The target is a toxin from Gammaproteobacteria.

Target sequence: MYKLSNKAAEDFGGIYEYTFLNFGEQQADRYVEEMEASLNTLSGSPMIGRECSEIGPGIRRHDHHKHAFFYRIREQDIFILRILHQQMDPLLHLM

Starting minibinder: MSDEDLTMEELLERLRAMNPEAYERMRRIYERIKSGEAGPRVAEILHEGVANKIIAILKEHRRRARQ

This is the structural model for those sequences.
Amino acid sequence: MYKLSNKAAEDFGGIYEYTFLNFGEQQADRYVEEMEASLNTLSGSPMIGRECSEIGPGIRRHDHHKHAFFYRIREQDIFILRILHQQMDPLLHLM
Amino acid sequence: MSDEDLTMEELLERLRAMNPEAYERMRRIYERIKSGEAGPRVAEILHEGVANKIIAILKEHRRRARQ
């Protein structure tokens, strides 16, 4: 199970909006379906992400195509903090 | 009543009054979400994401109106 922070939900929606406006609705639907499927995979195997202690304690990163999921492992789920484009500096955009 | 208590339809109506161009973009995305093509979980996430974005736009507009 995974949970999105409010900012991660905005990130998800922003990725959809960008793709929708630039590449059309079918491409946008496909990309976010794949992204959600990747989130489910990550929730089942949360240790596959690499530790990113440089960003903060307990923060992990997992890449999917052009984006990275930044998350923490919790007792009953994973908590997605942000979904950032891989070219973005996470220290500038996280928190 | 805070923006977070508004339905998507109420949020869109307020956005339309303030910024018709942004309204048309968000309305088209919302109609696509309602079609169900992306599946129920993705639609739930996108609904939250679009609502949060509209709320942010409305809050920024009110902040600037005070200057």

All structures and binding effects described here are computed, and none has been measured.

## Mutant 1

The starting binder, our first template, gets lysine in place of Arg32 and phenylalanine in place of Leu46. Arg32, on helix 2, touches target Phe20 and forms salt bridges with Glu25 and Asp29, while Leu46, on helix 3, rests against target Phe12 and Tyr16. The pair is predicted to weaken binding severely. No reliable bound structure emerges, so neither the shorter cation nor the bulkier ring can be singled out.

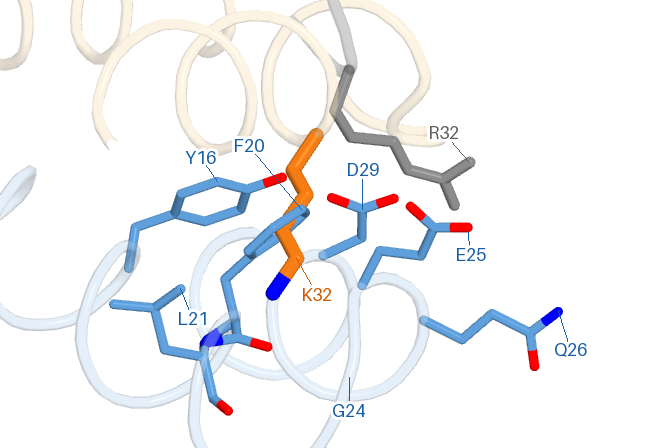
Lysine (orange) in place of Arg32 (gray), overlaid on the template's pose, with target residues including Phe20, Glu25 and Asp29 in blue. Here and below, any dashes link polar atoms that lie close in one sampled model; a bond that most other predictions lack is treated as absent in the text.

## Mutant 2

Threonine goes in place of Arg25, a helix 2 residue that only grazes target Glu17 and Leu21. The swap is predicted to be tolerated, and the template stays. Threonine settles against Leu21, apparently too small a contact to matter.

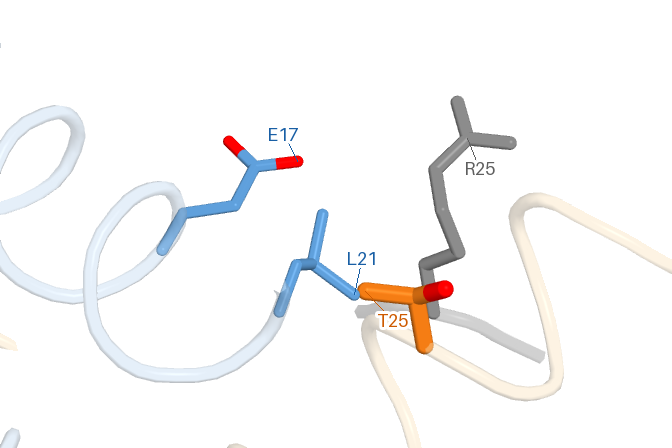
Threonine in place of Arg25, with target Glu17 and Leu21.

## Mutant 3

This mutant has leucine in place of the loosely engaged Arg25 and asparagine in place of Arg32, the partner of target Glu25 and Asp29. Together they are predicted to weaken binding. The binder cannot be placed with confidence, though the lost salt bridges are a reasonable suspect.

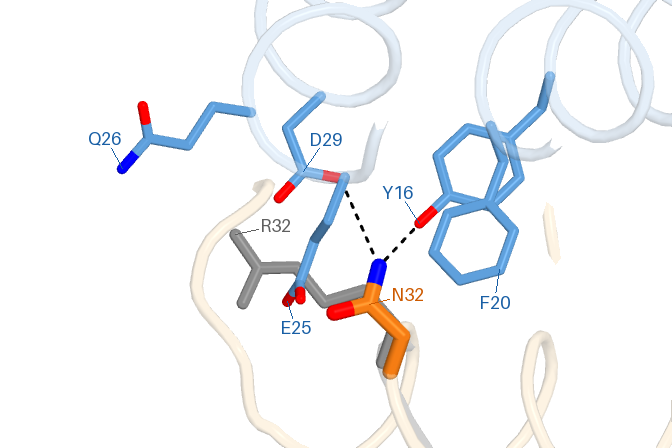
Asparagine in place of Arg32, with target Phe20, Glu25 and Asp29.

## Mutant 4

Helix 3 takes histidine in place of Asn52 and serine in place of Ala56. Asn52 brushes target Asn6, Ala9 and Glu10, and Ala56 has no lasting contact. The combination is predicted to be advantageous and becomes the template. His52 lies against Asn6, and Ser56 hydrogen bonds to Glu10. Either could help secure this end of the helix.

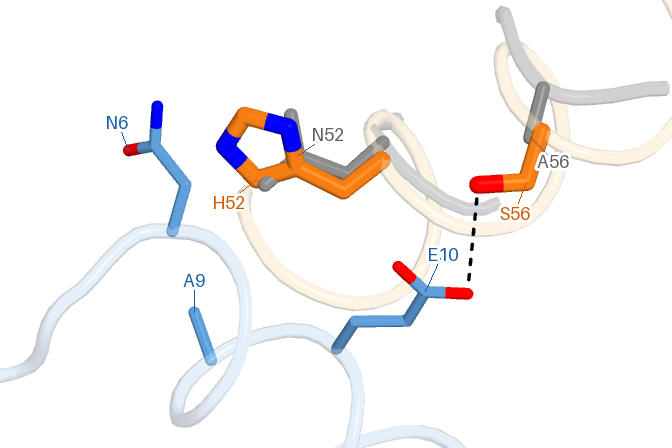
Histidine and serine in place of Asn52 and Ala56, with target Asn6, Ala9 and Glu10.

## Mutant 5

Next is glutamine in place of Arg41, which leans on target Glu36 from early in helix 3. Predicted binding hardly moves, so arginine stays. Glutamine keeps the Glu36 contact, suggesting that a positive charge is optional here.

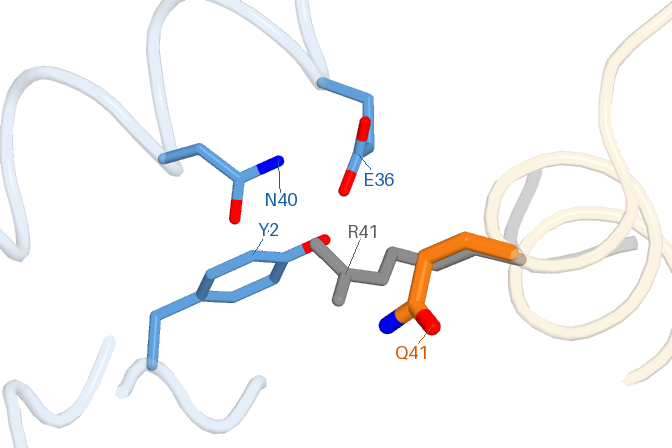
Glutamine in place of Arg41, with target Tyr2, Glu36 and Asn40.

## Mutant 6

Lysine in place of Glu37 comes with alanine in place of Ser56. Glu37, in the loop between helices 2 and 3, skims target Asp29 and Glu33, and Ser56 bonds to target Glu10. The pair is predicted to be tolerated but is not carried forward. Lysine stays peripheral and alanine loses the hydrogen bond. This hints that His52 matters more than Ser56, although the second swap clouds the comparison.

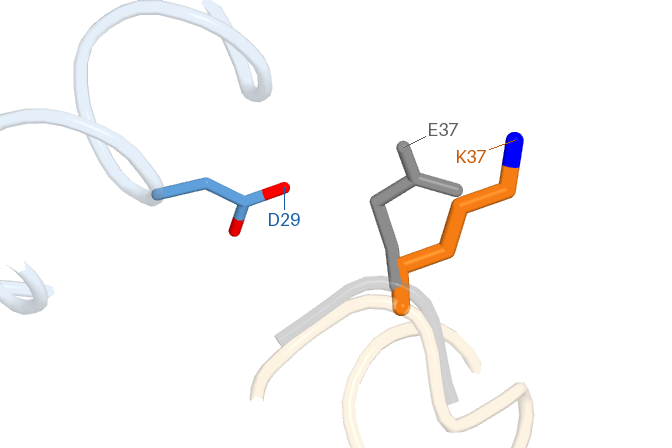
Lysine in place of Glu37, with target Asp29.

## Mutant 7

Here we have tryptophan in place of Arg32, which pairs with target Glu25 and Asp29, and histidine in place of the peripheral Glu37. This mutant is predicted to be damaging. Trp32 meets target Tyr16 and hydrogen bonds to Asp29, while His37 finds no stable partner. Binder Met26 and Ile29 also lose contact with target Glu17. The new interactions probably fail to repay the lost salt bridges and packing.

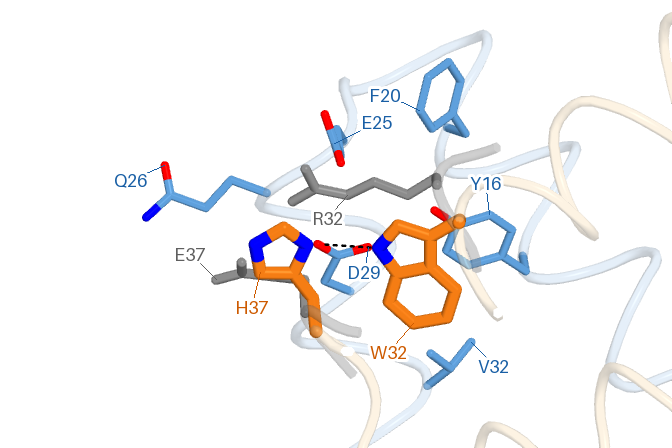
Tryptophan and histidine in place of Arg32 and Glu37, with target Tyr16, Glu25 and Asp29.

## Mutant 8

The swaps are tyrosine in place of Arg41, which touches target Glu36, and glycine in place of Leu46, which covers target Phe12 and Tyr16. They are predicted to weaken binding greatly, and no trustworthy pose results. Glycine removes a hydrophobic side chain and tends to destabilize helices, which makes it a plausible cause, but the tyrosine may contribute.

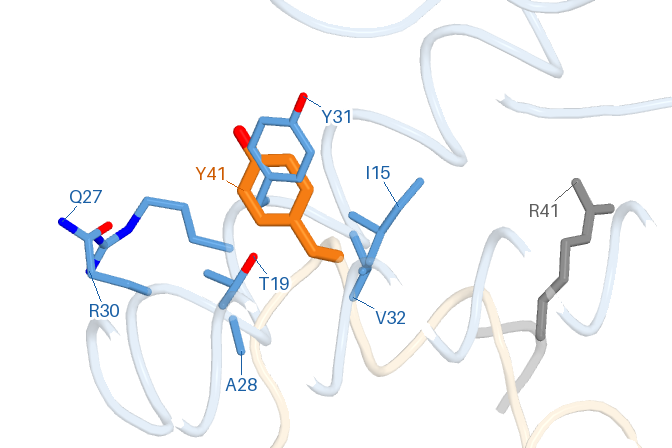
Tyrosine in place of Arg41, overlaid on the template's pose, with target residues including Ile15, Thr19 and Tyr31.

## Mutant 9

Valine goes in place of Gly49, where helix 3 lightly touches target Ala9 and Glu10. The swap is predicted to be damaging. Valine reaches target Phe12 and Gly13, but binder Arg41 and Val42 come off target Glu36, and Arg32 leaves target Phe20. The helices probably pass too closely here to fit a branched side chain without shifting the binder.

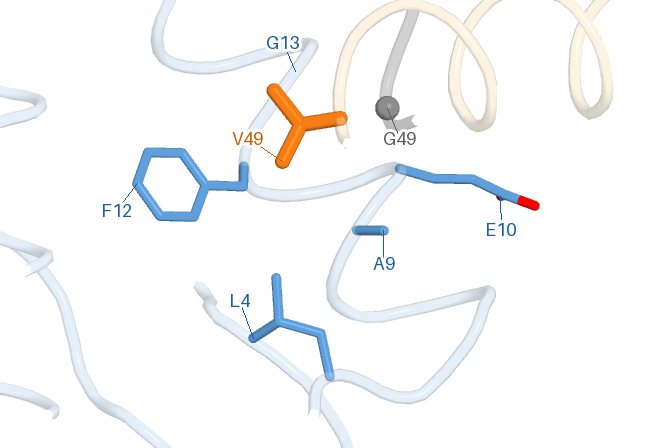
Valine in place of Gly49, with target Ala9, Phe12 and Gly13.

## Mutant 10

The loop receives leucine in place of Ala38, which just reaches target Glu33. This is predicted to strengthen binding, and it joins the template. Leu38 rests on target Asp29, and the backbone of binder Gly39 gains a hydrogen bond to Glu33. A better seated loop seems to outweigh two losses: binder Ile29's contact with target Phe20 and binder Lys53's salt bridge with target Glu17.

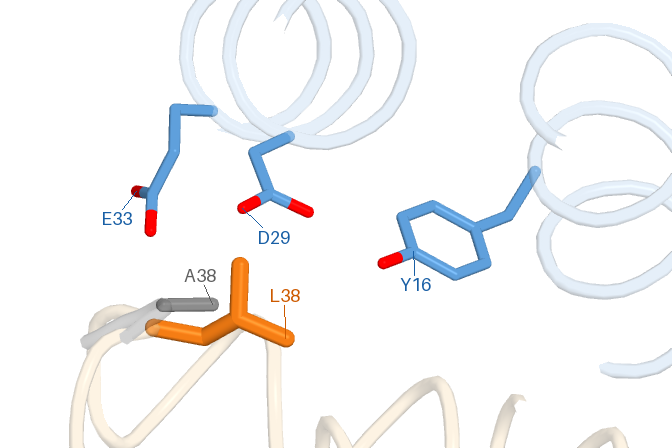
Leucine in place of Ala38, with target Tyr16, Asp29 and Glu33.

## Mutant 11

Now consider glycine in place of Val42, a helix 3 residue nestled among target Phe12, Val32, Glu33 and Glu36. It is predicted to be highly damaging. Glycine retains only a faint contact with Val32, and the hydrogen bond from binder Gly39 disappears. The likely costs are an unfilled space and a more flexible helix.

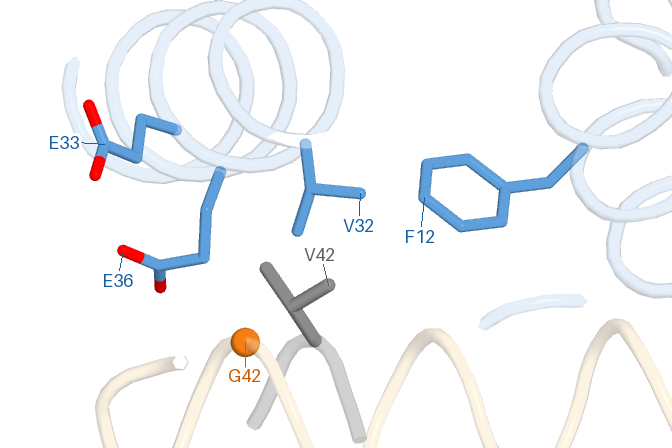
Glycine in place of Val42, with target Phe12, Val32, Glu33 and Glu36.

## Mutant 12

Isoleucine goes in place of both Arg25, which in this template forms a salt bridge with target Glu17, and the closely packed Val42. The double swap is predicted to weaken binding. Ile25 touches target Glu17 and Leu21. Ile42 keeps most of valine's neighbors but loses target Phe12, and binder Gly39 again loses its hydrogen bond. The extra bulk at position 42 may fit poorly, though that swap is not tested alone.

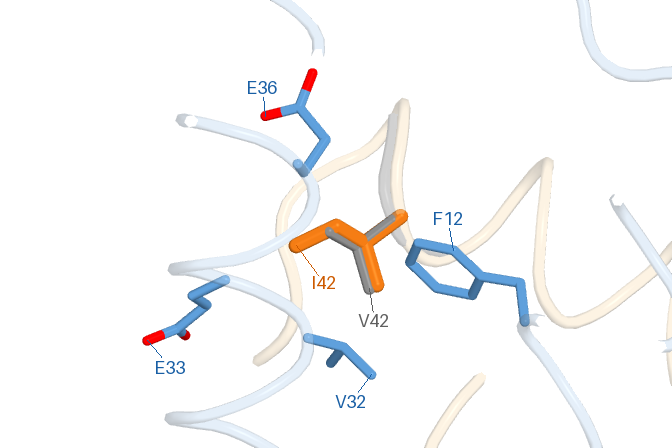
Isoleucine in place of Val42, with target Phe12, Val32, Glu33 and Glu36.

## Mutant 13

This time it is leucine in place of His52, which both touches and hydrogen bonds to target Asn6. The swap is predicted to be advantageous and is kept. Leucine gives up the hydrogen bond but lies against both Asn6 and target Glu10. Polar residues have carbon stems too, and covering them may be worth more than an exposed hydrogen bond.

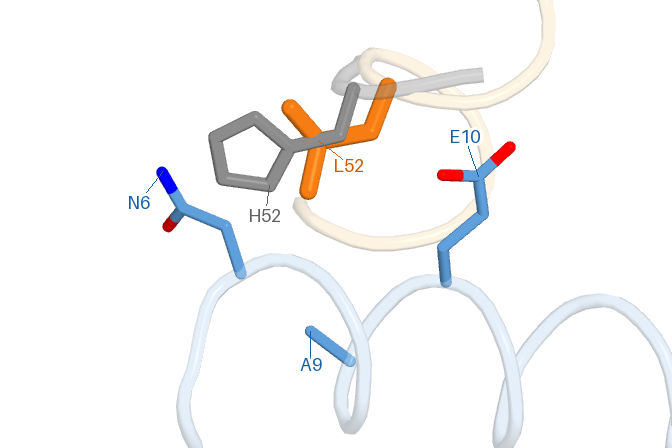
Leucine in place of His52, with target Asn6, Ala9 and Glu10.

## Mutant 14

Valine in place of Met18 is combined with tryptophan in place of Arg28. Met18, on helix 1, makes no consistent target contact, while Arg28, on helix 2, leans on target Phe20. The pair is predicted to strengthen binding, so both enter the template. Val18 remains unengaged, whereas Trp28 spreads across target Tyr16, Phe20 and Glu25. Broader aromatic packing is the likelier explanation, but an indirect effect of valine cannot be excluded.

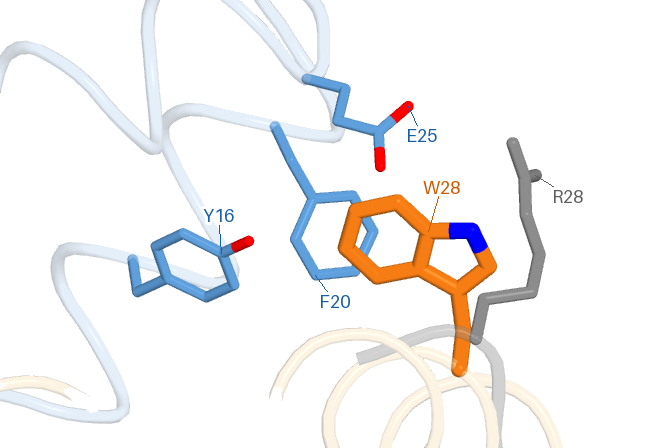
Tryptophan in place of Arg28, with target Tyr16, Phe20 and Glu25.

## Mutant 15

The only swap is tyrosine in place of Arg32, which still bridges target Glu25 and Asp29. It is predicted to weaken binding sharply. Tyrosine hydrogen bonds to both acids and touches target Tyr16, while binder Leu52 slips off target Glu10. Neutral hydrogen bonds appear to be a poor substitute for charge pairing at this site.

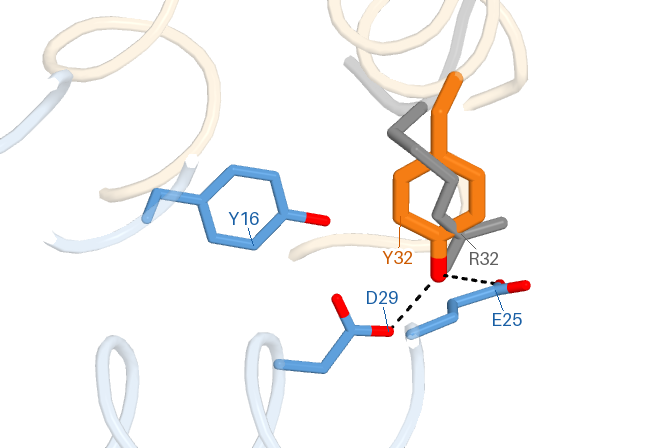
Tyrosine in place of Arg32, with target Tyr16, Glu25 and Asp29.

## Mutant 16

Glycine goes in place of Arg25, the salt bridge partner of target Glu17. The swap is predicted to be tolerated, leaving the template as it is. Glycine scarcely reaches Glu17, and binder Ile29 loses it too, while Arg32 picks up target Tyr16. This salt bridge seems dispensable, perhaps because it lies at the solvated rim.

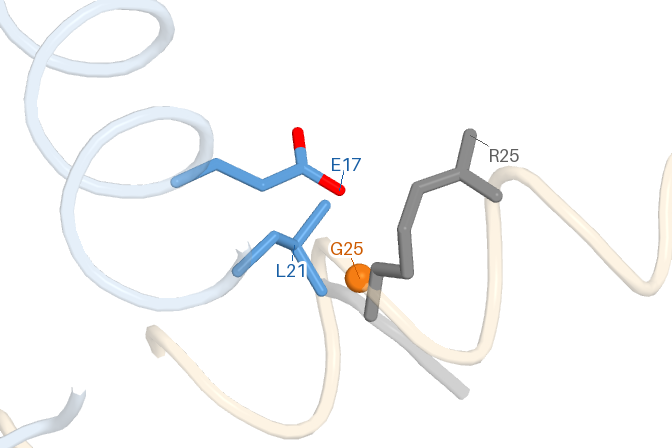
Glycine in place of Arg25, with target Glu17 and Leu21.

## Mutant 17

This mutant carries aspartate in place of Arg32, opposite target Glu25 and Asp29. The swap is predicted to be severely damaging. Asp32 hydrogen bonds to target Tyr16 but sits close to both acids, and binder Glu37 also approaches Asp29. Repulsion has probably replaced attraction.

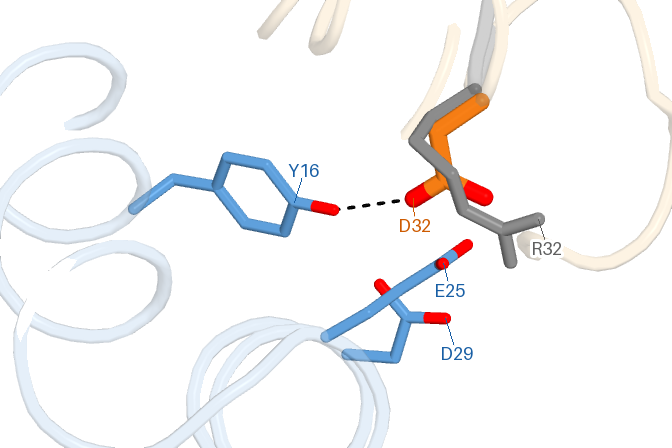
Aspartate in place of Arg32, with target Tyr16, Glu25 and Asp29.

## What the predictions favor

The best design is mutant 14, which has a confidently modelled interface and is predicted to bind far better than the start. It carries Val18, Trp28, Leu38, Leu52 and Ser56.

Final sequence: MSDEDLTMEELLERLRAVNPEAYERMRWIYERIKSGELGPRVAEILHEGVALKIISILKEHRRRARQ

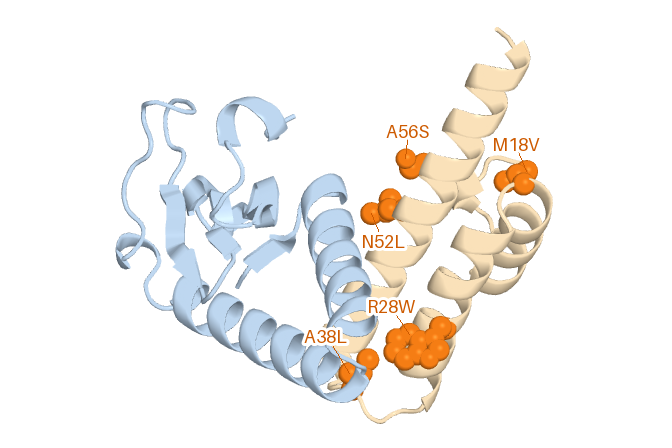
The final complex, with the target pale blue, the binder pale orange and side chains that differ from the start as orange spheres.

On binder helix 2, the predictions favor arginine at position 32, facing target Glu25 and Asp29. Every mutant that replaces it fares worse. Beside it, a large aromatic at position 28 appears to suit target Tyr16 and Phe20, which binder Ile29 also covers. In the loop, leucine is preferred to alanine at position 38, against target Asp29.

On binder helix 3, they favor hydrophobic side chains of fitting size: valine at 42 against target Val32, and leucine at 52 across target Asn6 and Glu10. Binder Ile45 and Leu46 cover target Phe12, although the first is never varied and the second only in double swaps. Binder positions 25 and 41 look more forgiving, as do 37 and 56 when changed together.

The swaps to avoid are a neutral or acidic residue at binder position 32, glycine at 42 and probably 46, and branched bulk at 49. Added contacts are not expected to help when they cost the central salt bridges or disturb the surrounding packing.